User: The target is adenylyl-sulfate kinase from Staphylococcus carnosus: MVKSQNITWHDSEVTKNERQEKNGHKSVVLWFTGLSGSGKSTISVALEKALFERGVRSYRLDGDNIRHGLNNNLGFSPEDRKENIRRIGEVSKLLSDAGLITLTAFISPYREDRDHVREILEDGEFVEVYTKASVAACEERDPKQLYKKVRAGEIKNFTGIDAPYEAPEDPEIIVDTEENSVEEAVEQIIQYLEDQKVI

The starting minibinder is: QPDFDAEDYEEYLDDAVRRARRRHRAGDERGAKRILRDAPDDDDWEAAAALYDYLLRKVLEDQ

Predicted starting complex, target first:
Amino acid sequence: MVKSQNITWHDSEVTKNERQEKNGHKSVVLWFTGLSGSGKSTISVALEKALFERGVRSYRLDGDNIRHGLNNNLGFSPEDRKENIRRIGEVSKLLSDAGLITLTAFISPYREDRDHVREILEDGEFVEVYTKASVAACEERDPKQLYKKVRAGEIKNFTGIDAPYEAPEDPEIIVDTEENSVEEAVEQIIQYLEDQKVI
Amino acid sequence: QPDFDAEDYEEYLDDAVRRARRRHRAGDERGAKRILRDAPDDDDWEAAAALYDYLLRKVLEDQ
């Protein structure tokens, strides 16, 4: 009889704790969420570089690479967008078990989907980073002219305007990108990781 | 991450629409939609989804 093929069947002789001790840091998943244009991608790229320079083993999941690889069989239906988040959560869990600090930067607009990822991770392993910026600020930045097309009625169902964004209720980190530079945001996140004895 | 000049990105997307439109006119709907699915250069799946719908509408509008 075939049962679950996951953790119940095969325990590794090398534990996550042993990997963390050898690496000299703990593993967490830094899950960035926020509106398009809120700074998620810019901050996560800068943070990855800062962690690398500190000798921290990290990996940033690029959404475009995921879309063309792991998730190349998903489209843009509500079901596929939910499945995208679920798969990214599972990959993040594996990377965390492997001893890495994982960075993800997706709008991930629904609390239910983010909370599911939190639930499959260990206590303290999911670090929700809310890049807080008003729609107006994101729209002013508009680096790819998407908000312009939304306001012209050309793009529909855009998150934060005519599709929902459910801000985190109790995120581990809030980065106000209207009041803080990218450098300041990175320093805030690194300080959190130090305070929590992750790094 | 991709810091397309806004004009460069618009031209890139227009090219994708032209390529998809050729496939659509030839009856290759699956190929057309694949081009449009892959066209958004955005690491944000939600933004990519909204952009895909827009591009698809452009392909399906008066040819």
């Amino acid at each position: 009889m075939v049962k679950s093929q996951n953790i119940t069947w095969h325990d590794s002789e090398v534990t996550k704790n042993e990997r963390q001790e050898k690496n000299g840091h703990k593993s967490v998943v830094l899950w960035f969420t926020g509106l398009s244009g809120s700074g998620k991608s810019t901050i996560s790229v800068a943070l990855e570089k800062a962690l690398f320079e500190r000798g921290v083993r990290s990996y940033r999941l690029d959404g475009d690479n995921i879309r063309h690889g792991l998730n190349n069989n998903l489209g843009f239906s509500p079901e596929d967008r939910k499945e995208n988040i679920r798969r990214i959560g599972e990959v993040s869990k594996l990377l965390s078990d492997a001893g890495l600090i994982t960075l993800t930067a997706f709008i991930s607009p629904y609390r239910e989907d983010r909370d599911h990822v939190r639930e499959i991770l260990e206590d303290g392993e999911f670090v929700e980073v809310y890049t807080k910026a008003s729609v107006a600020a994101c729209e002013e930045r508009d680096p790819k002219q998407l908000y312009k097309k939304v306001r012209a009625g050309e793009i529909k169902n855009f998150t934060g305007i005519d599709a929902p964004y459910e801000a985190p209720e109790d995120p581990e980190i809030i980065v106000d990108t209207e009041e803080n530079s990218v450098e300041e945001a990175v320093e805030q996140i690194i300080q959190y990781l130090e305070d929590q004895k992750v790094i | 991450q991709p810091d397309f000049d806004a004009e460069d990105y618009e031209e890139y997307l227009d090219d994708a629409v032209r390529r998809a439109r050729r496939r659509h006119r030839a009856g290759d709907e699956r190929g057309a939609k694949r081009i449009l699915r892959d066209a958004p250069d955005d690491d944000d799946w939600e933004a990519a989804a909204a952009l895909y719908d827009y591009l698809l509408r452009k392909v399906l509008e008066d040819q």

Model: All structures and effects on binding here are computed predictions, not measurements.

User: What do the binder swaps E29L, D38A, L51Y and V59P do? D38 touches target H68 and L51 target L146; E29 and V59 have no steady contact.

Model: Predicted binding is greatly reduced, so the starting design remains the template. No reliable pose emerges. Proline may disrupt helix 3, though any of the swaps could contribute.

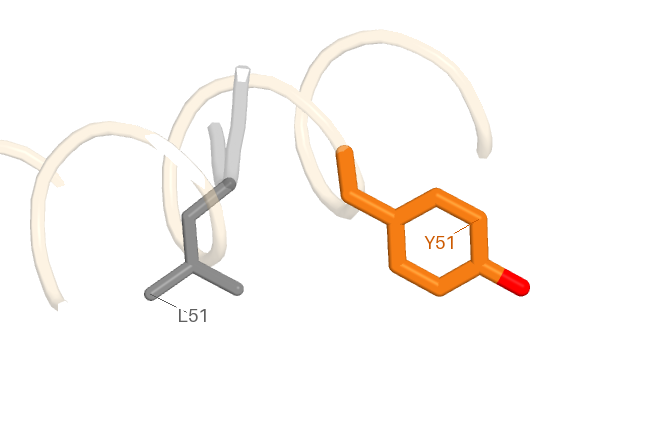
L51Y, with the old binder overlaid on the new pose; old side chains are gray, new ones orange and target residues blue, though none is near enough here. Throughout, dashed lines are the polar contacts of just the one model drawn; the discussion ignores those that don't recur across predictions.

User: And Q1P, P2R, R37Y and A49G? Q1 and P2 graze the target. R37, in helix 2, hydrogen-bonds to the backbone of target R67, N71 and L74; A49 meets target F76 and R81.

Model: Predicted binding is slightly improved, and this variant becomes the template. Y37 keeps the bonds to target R67 and L74 and lies against R67 and F76, while the other new residues make little contact. A ring with a hydroxyl may suit this partly polar patch.

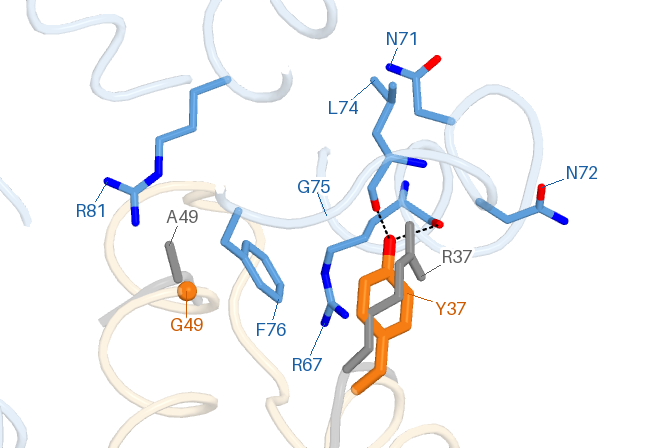
R37Y and A49G beside target R67, L74, F76 and R81.

User: What about E46W and L51Y in helix 3? E46 forms a salt bridge with target R81 and touches I107 and P109; L51 rests on target L146.

Model: Predicted binding is essentially unchanged, so the template stays. W46 spreads onto target I85 and S108, and Y51 bonds to target K144's backbone. The added packing may just offset the lost salt bridge.

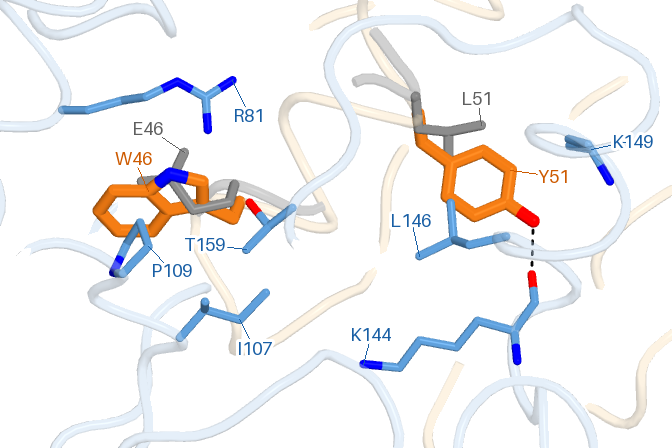
E46W and L51Y near target R81, I107, K144 and L146.

User: How about P40N and Y54H? The backbone of loop residue P40 bonds to target R67; Y54, in helix 3, lies against target K149, E154 and I155.

Model: This variant is expected to be a weaker binder. N40 keeps the backbone bond, while H54 bonds to target E154's backbone but leaves K149. The smaller, more polar ring may cover that surface less well.

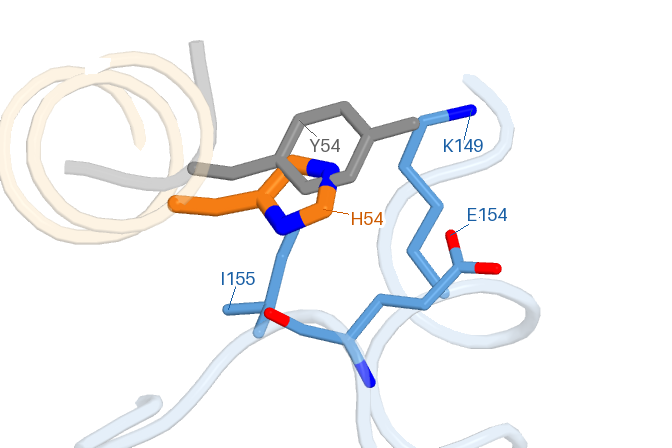
Y54H beside target K149, E154 and I155.

User: And Y37F with E46Y? Y37 bonds to the backbone of target R67 and L74, and E46 pairs with target R81.

Model: Predicted binding is reduced. F37 still sits against target R67 and F76, but lacks the hydroxyl for those bonds. Y46 touches target R81 and P109 without a salt bridge. Either polar loss could matter.

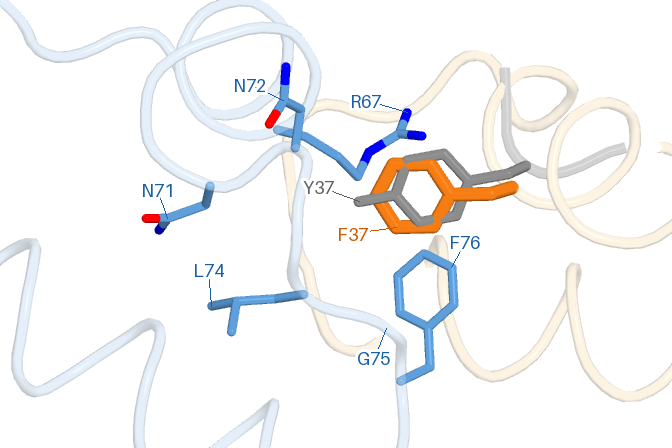
Y37F near target R67, L74, G75 and F76.

User: What happens with P40W and D43L in the loop? P40's backbone bonds to target R67; D43 bonds to target S41 and touches G63.

Model: Predicted binding is much weaker, and the binder cannot be placed reliably. Bulky hydrophobic groups may fit poorly in these polar surroundings, or distort the loop.

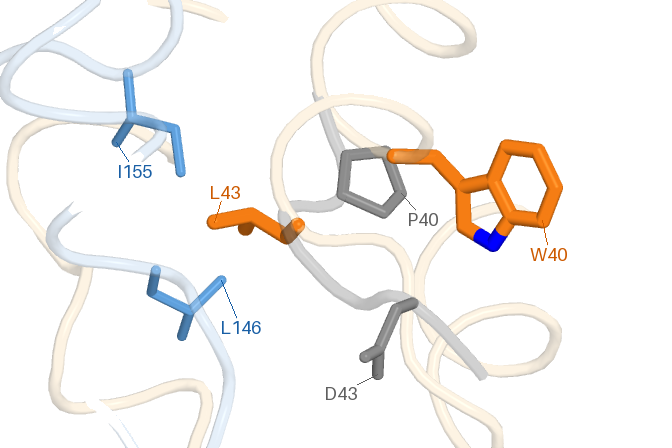
D43L and P40W, with the old binder overlaid on the new pose, near target L146 and I155.

User: And Y9D with W45L? Y9, in helix 1, touches target K144. W45, in helix 3, nestles among target R67, N71, L74, F76 and N84 and bonds to G75's backbone.

Model: A far weaker binder is expected. The pose shifts, D9 has no steady contact, and L45 reaches only target F76 and N84. Leucine probably underfills the pocket, and it lacks tryptophan's hydrogen-bonding ring nitrogen.

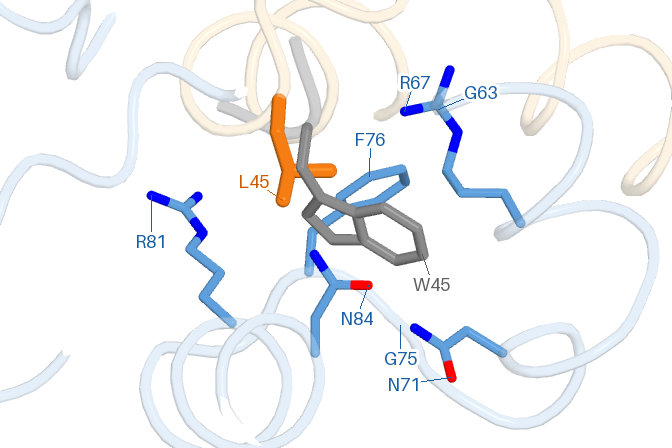
W45L among target R67, N71, G75, F76 and N84.

User: What of Y12T, Y37W, E46P and G49A? Y12 has no steady contact, Y37 lies on target R67 and F76, E46 pairs with target R81, and G49 grazes target F76 and R81.

Model: Predicted binding is sharply reduced. There is no trustworthy pose to interpret, but proline could disturb helix 3, and W37 could crowd its site.

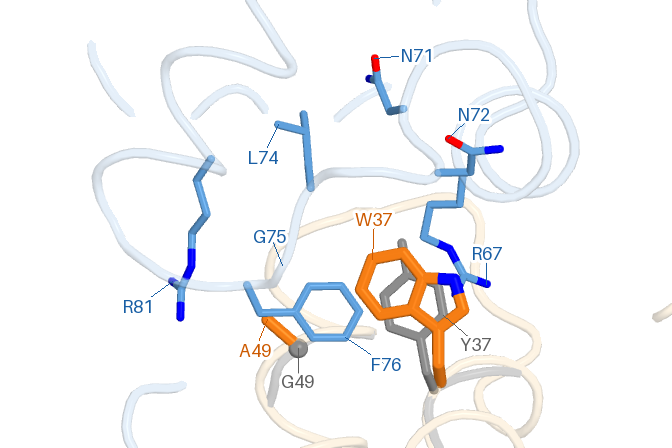
Y37W and G49A near target R67, L74, F76 and R81.

User: How do D42V and Y54M fare? Loop residue D42 only brushes target D64, K144 and L146; Y54 covers target K149, E154 and I155.

Model: Predicted binding is stronger, making this the template. M54 keeps tyrosine's partners, and V42 makes little contact. Flexible methionine may fit better, or removing a negative charge near target D64 may help; the contacts don't settle it. Binder E46's salt bridge is absent here.

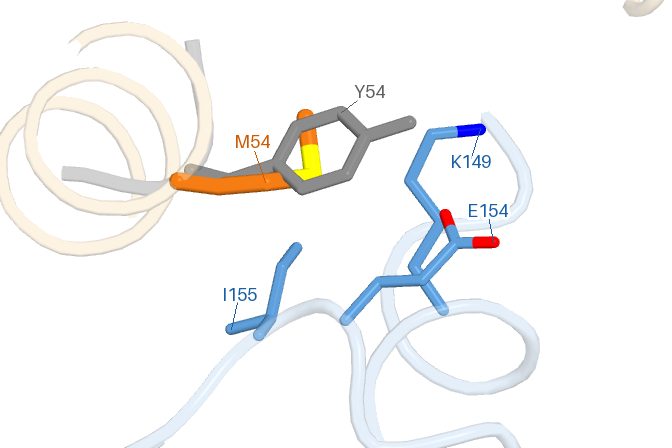
Y54M against target K149, E154 and I155.

User: And Y37E with A48E? Y37 and A48 both touch target R67 and F76, and Y37 bonds to target L74's backbone.

Model: This variant is expected to be a much weaker binder. E37 retains only its backbone bond to target R67. E48 gains a salt bridge with R67 but approaches target D64. Lost ring packing and charge repulsion probably outweigh that gain.

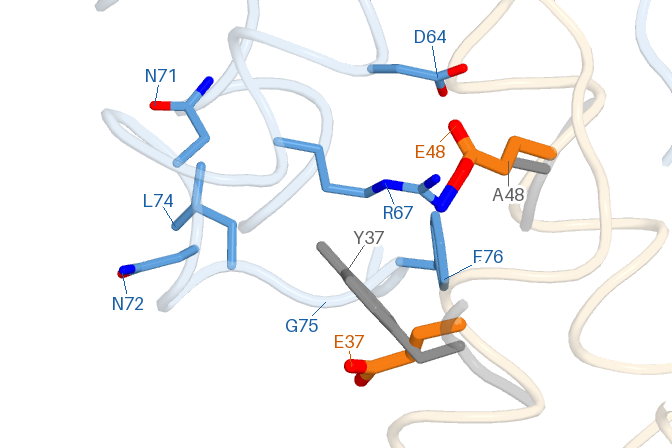
Y37E and A48E near target D64, R67 and F76.

User: What about D43T and W45M? D43 bonds to target S41 near D62, and W45 fills the pocket between target R67 and F76.

Model: Predicted binding is weaker. T43 only skims the surface. M45 touches target F76, R81 and N84 but loses R67, N71, L74 and the G75 bond, suggesting that a slender chain cannot replace the broad ring.

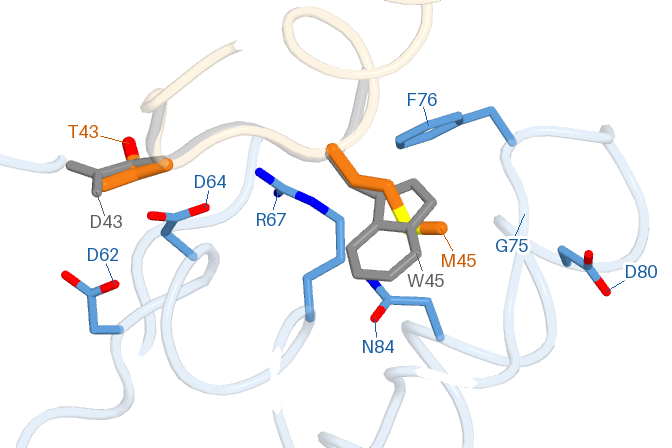
W45M and D43T near target D62, R67, F76 and N84.

User: And D38E with P40V? D38, in helix 2, rests on target H68; P40 now just grazes target R67 and K144.

Model: The pair reduces predicted binding. E38 nearly leaves target H68, V40's backbone bonds to target R67, and binder D43 loses its bond to target S41. The shorter acid may fit better, or proline may hold the loop in shape.

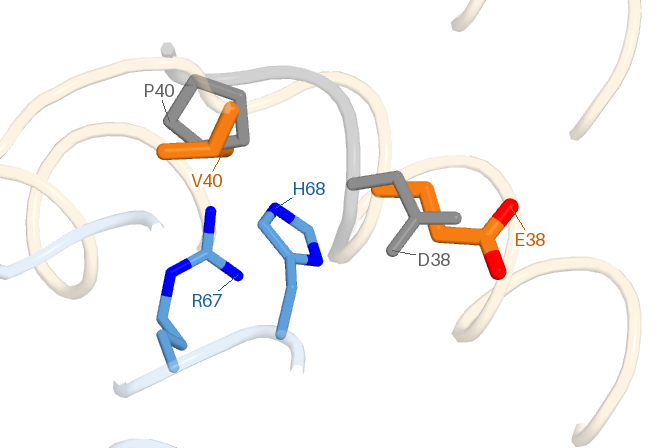
P40V and D38E beside target R67 and H68.

User: How about D43T with W45T? Again, D43 bonds to target S41, and W45 occupies the pocket beside target F76.

Model: A weaker binder is expected. T43 bonds to target G63 and R67, and T45 to target R67 and N84, but T45's packing shrinks to F76 alone. The new hydrogen bonds apparently cannot make up for the lost contacts.

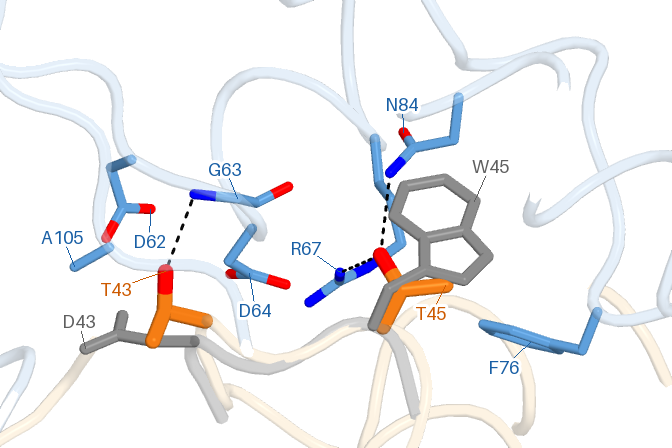
W45T and D43T among target G63, R67, F76 and N84.

User: And R34E with E46Y? R34, in helix 2, brushes target N72; E46 lies on target I107 and P109.

Model: Predicted binding is reduced. E34 has no steady contact, Y46 trades target I107 for R81, and binder D44 loses its salt bridge with target K40. Tyrosine may unsettle the neighboring loop, though size alone is a doubtful explanation, since the W46 variant holds level.

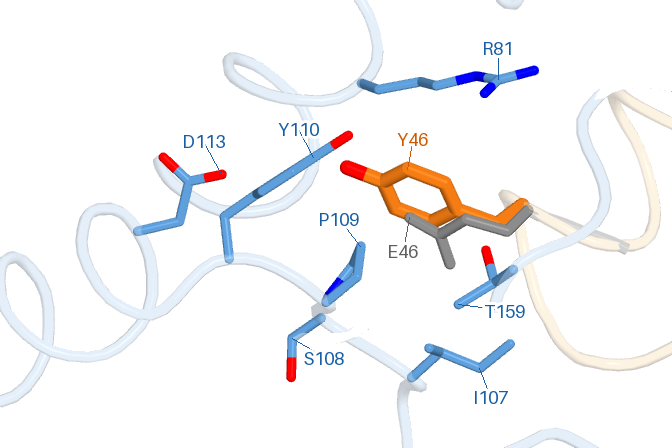
E46Y near target R81, I107 and P109.

User: What do H24Y and A47V do? H24, in helix 1, has no steady contact; A47, in helix 3, grazes target L146.

Model: Predicted binding is improved, and both swaps enter the template. V47 reaches target F158, while Y24 makes no steady contact. Valine plausibly fills a hydrophobic gap, although neither swap is tested alone.

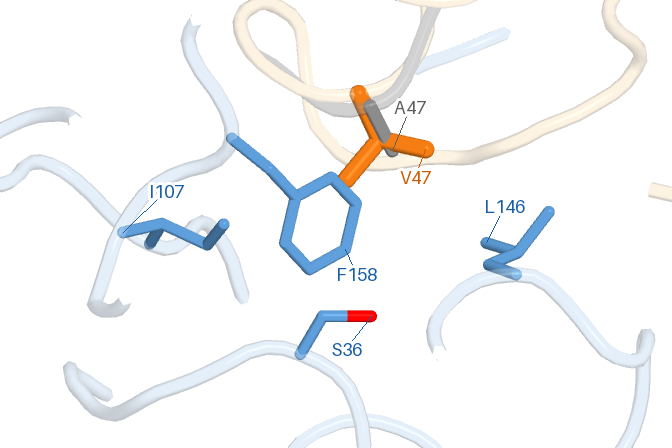
A47V near target I107, L146 and F158.

User: And D41W, W45T, G49L and L51W? D41's backbone bonds to target K144, W45 fills its pocket, G49 brushes target F76, and L51 touches target L146.

Model: Predicted binding is far weaker, with no dependable pose. Emptying the pocket while adding bulk around it probably spoils the fit.

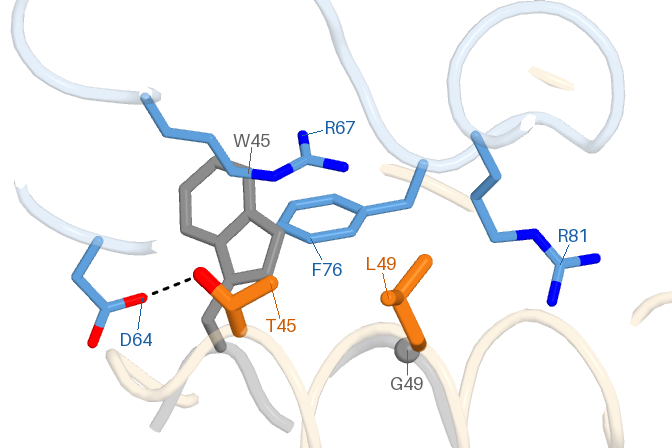
W45T and G49L, with the old binder overlaid on the new pose, near target D64, R67, F76 and R81.

User: Which design is best overall?

Model: The one carrying Q1P, P2R, H24Y, R37Y, D42V, A47V, A49G and Y54M: PRDFDAEDYEEYLDDAVRRARRRYRAGDERGAKRILYDAPDVDDWEVAGALYDMLLRKVLEDQ

It is expected to be a far stronger binder than the starting design, with moderate confidence in its predicted interface.

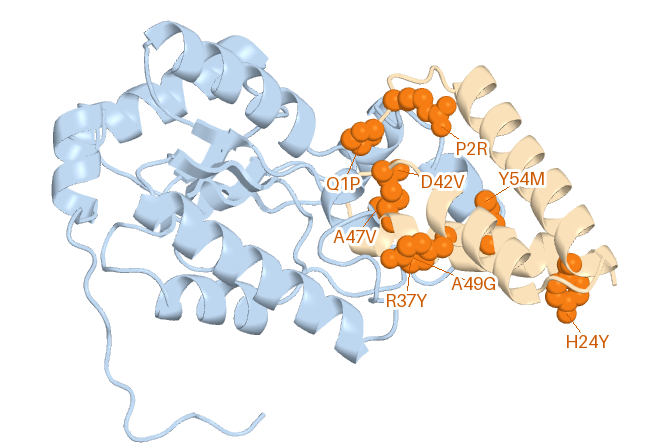
The final complex, with the target pale blue, the binder pale orange and changed side chains as orange spheres.

User: What does this target want from a binder?

Model: The predictions favor tryptophan at binder position 45, filling the pocket by target R67, F76 and N84, and tyrosine at 37, combining ring packing with a bond to target L74's backbone. They also favor modest hydrophobic side chains along helix 3: V47 on target F158, L51 on target L146 and M54 by target I155. Binder D44, never swapped, pairs with target K40, while E46 lies on target I107 and P109.

They argue against shrinking W45, placing acids at 37 and 48, putting proline in helix 3, or adding bulky hydrophobic groups at loop positions 40, 41 and 43. Because every variant combines swaps, each preference remains an inference.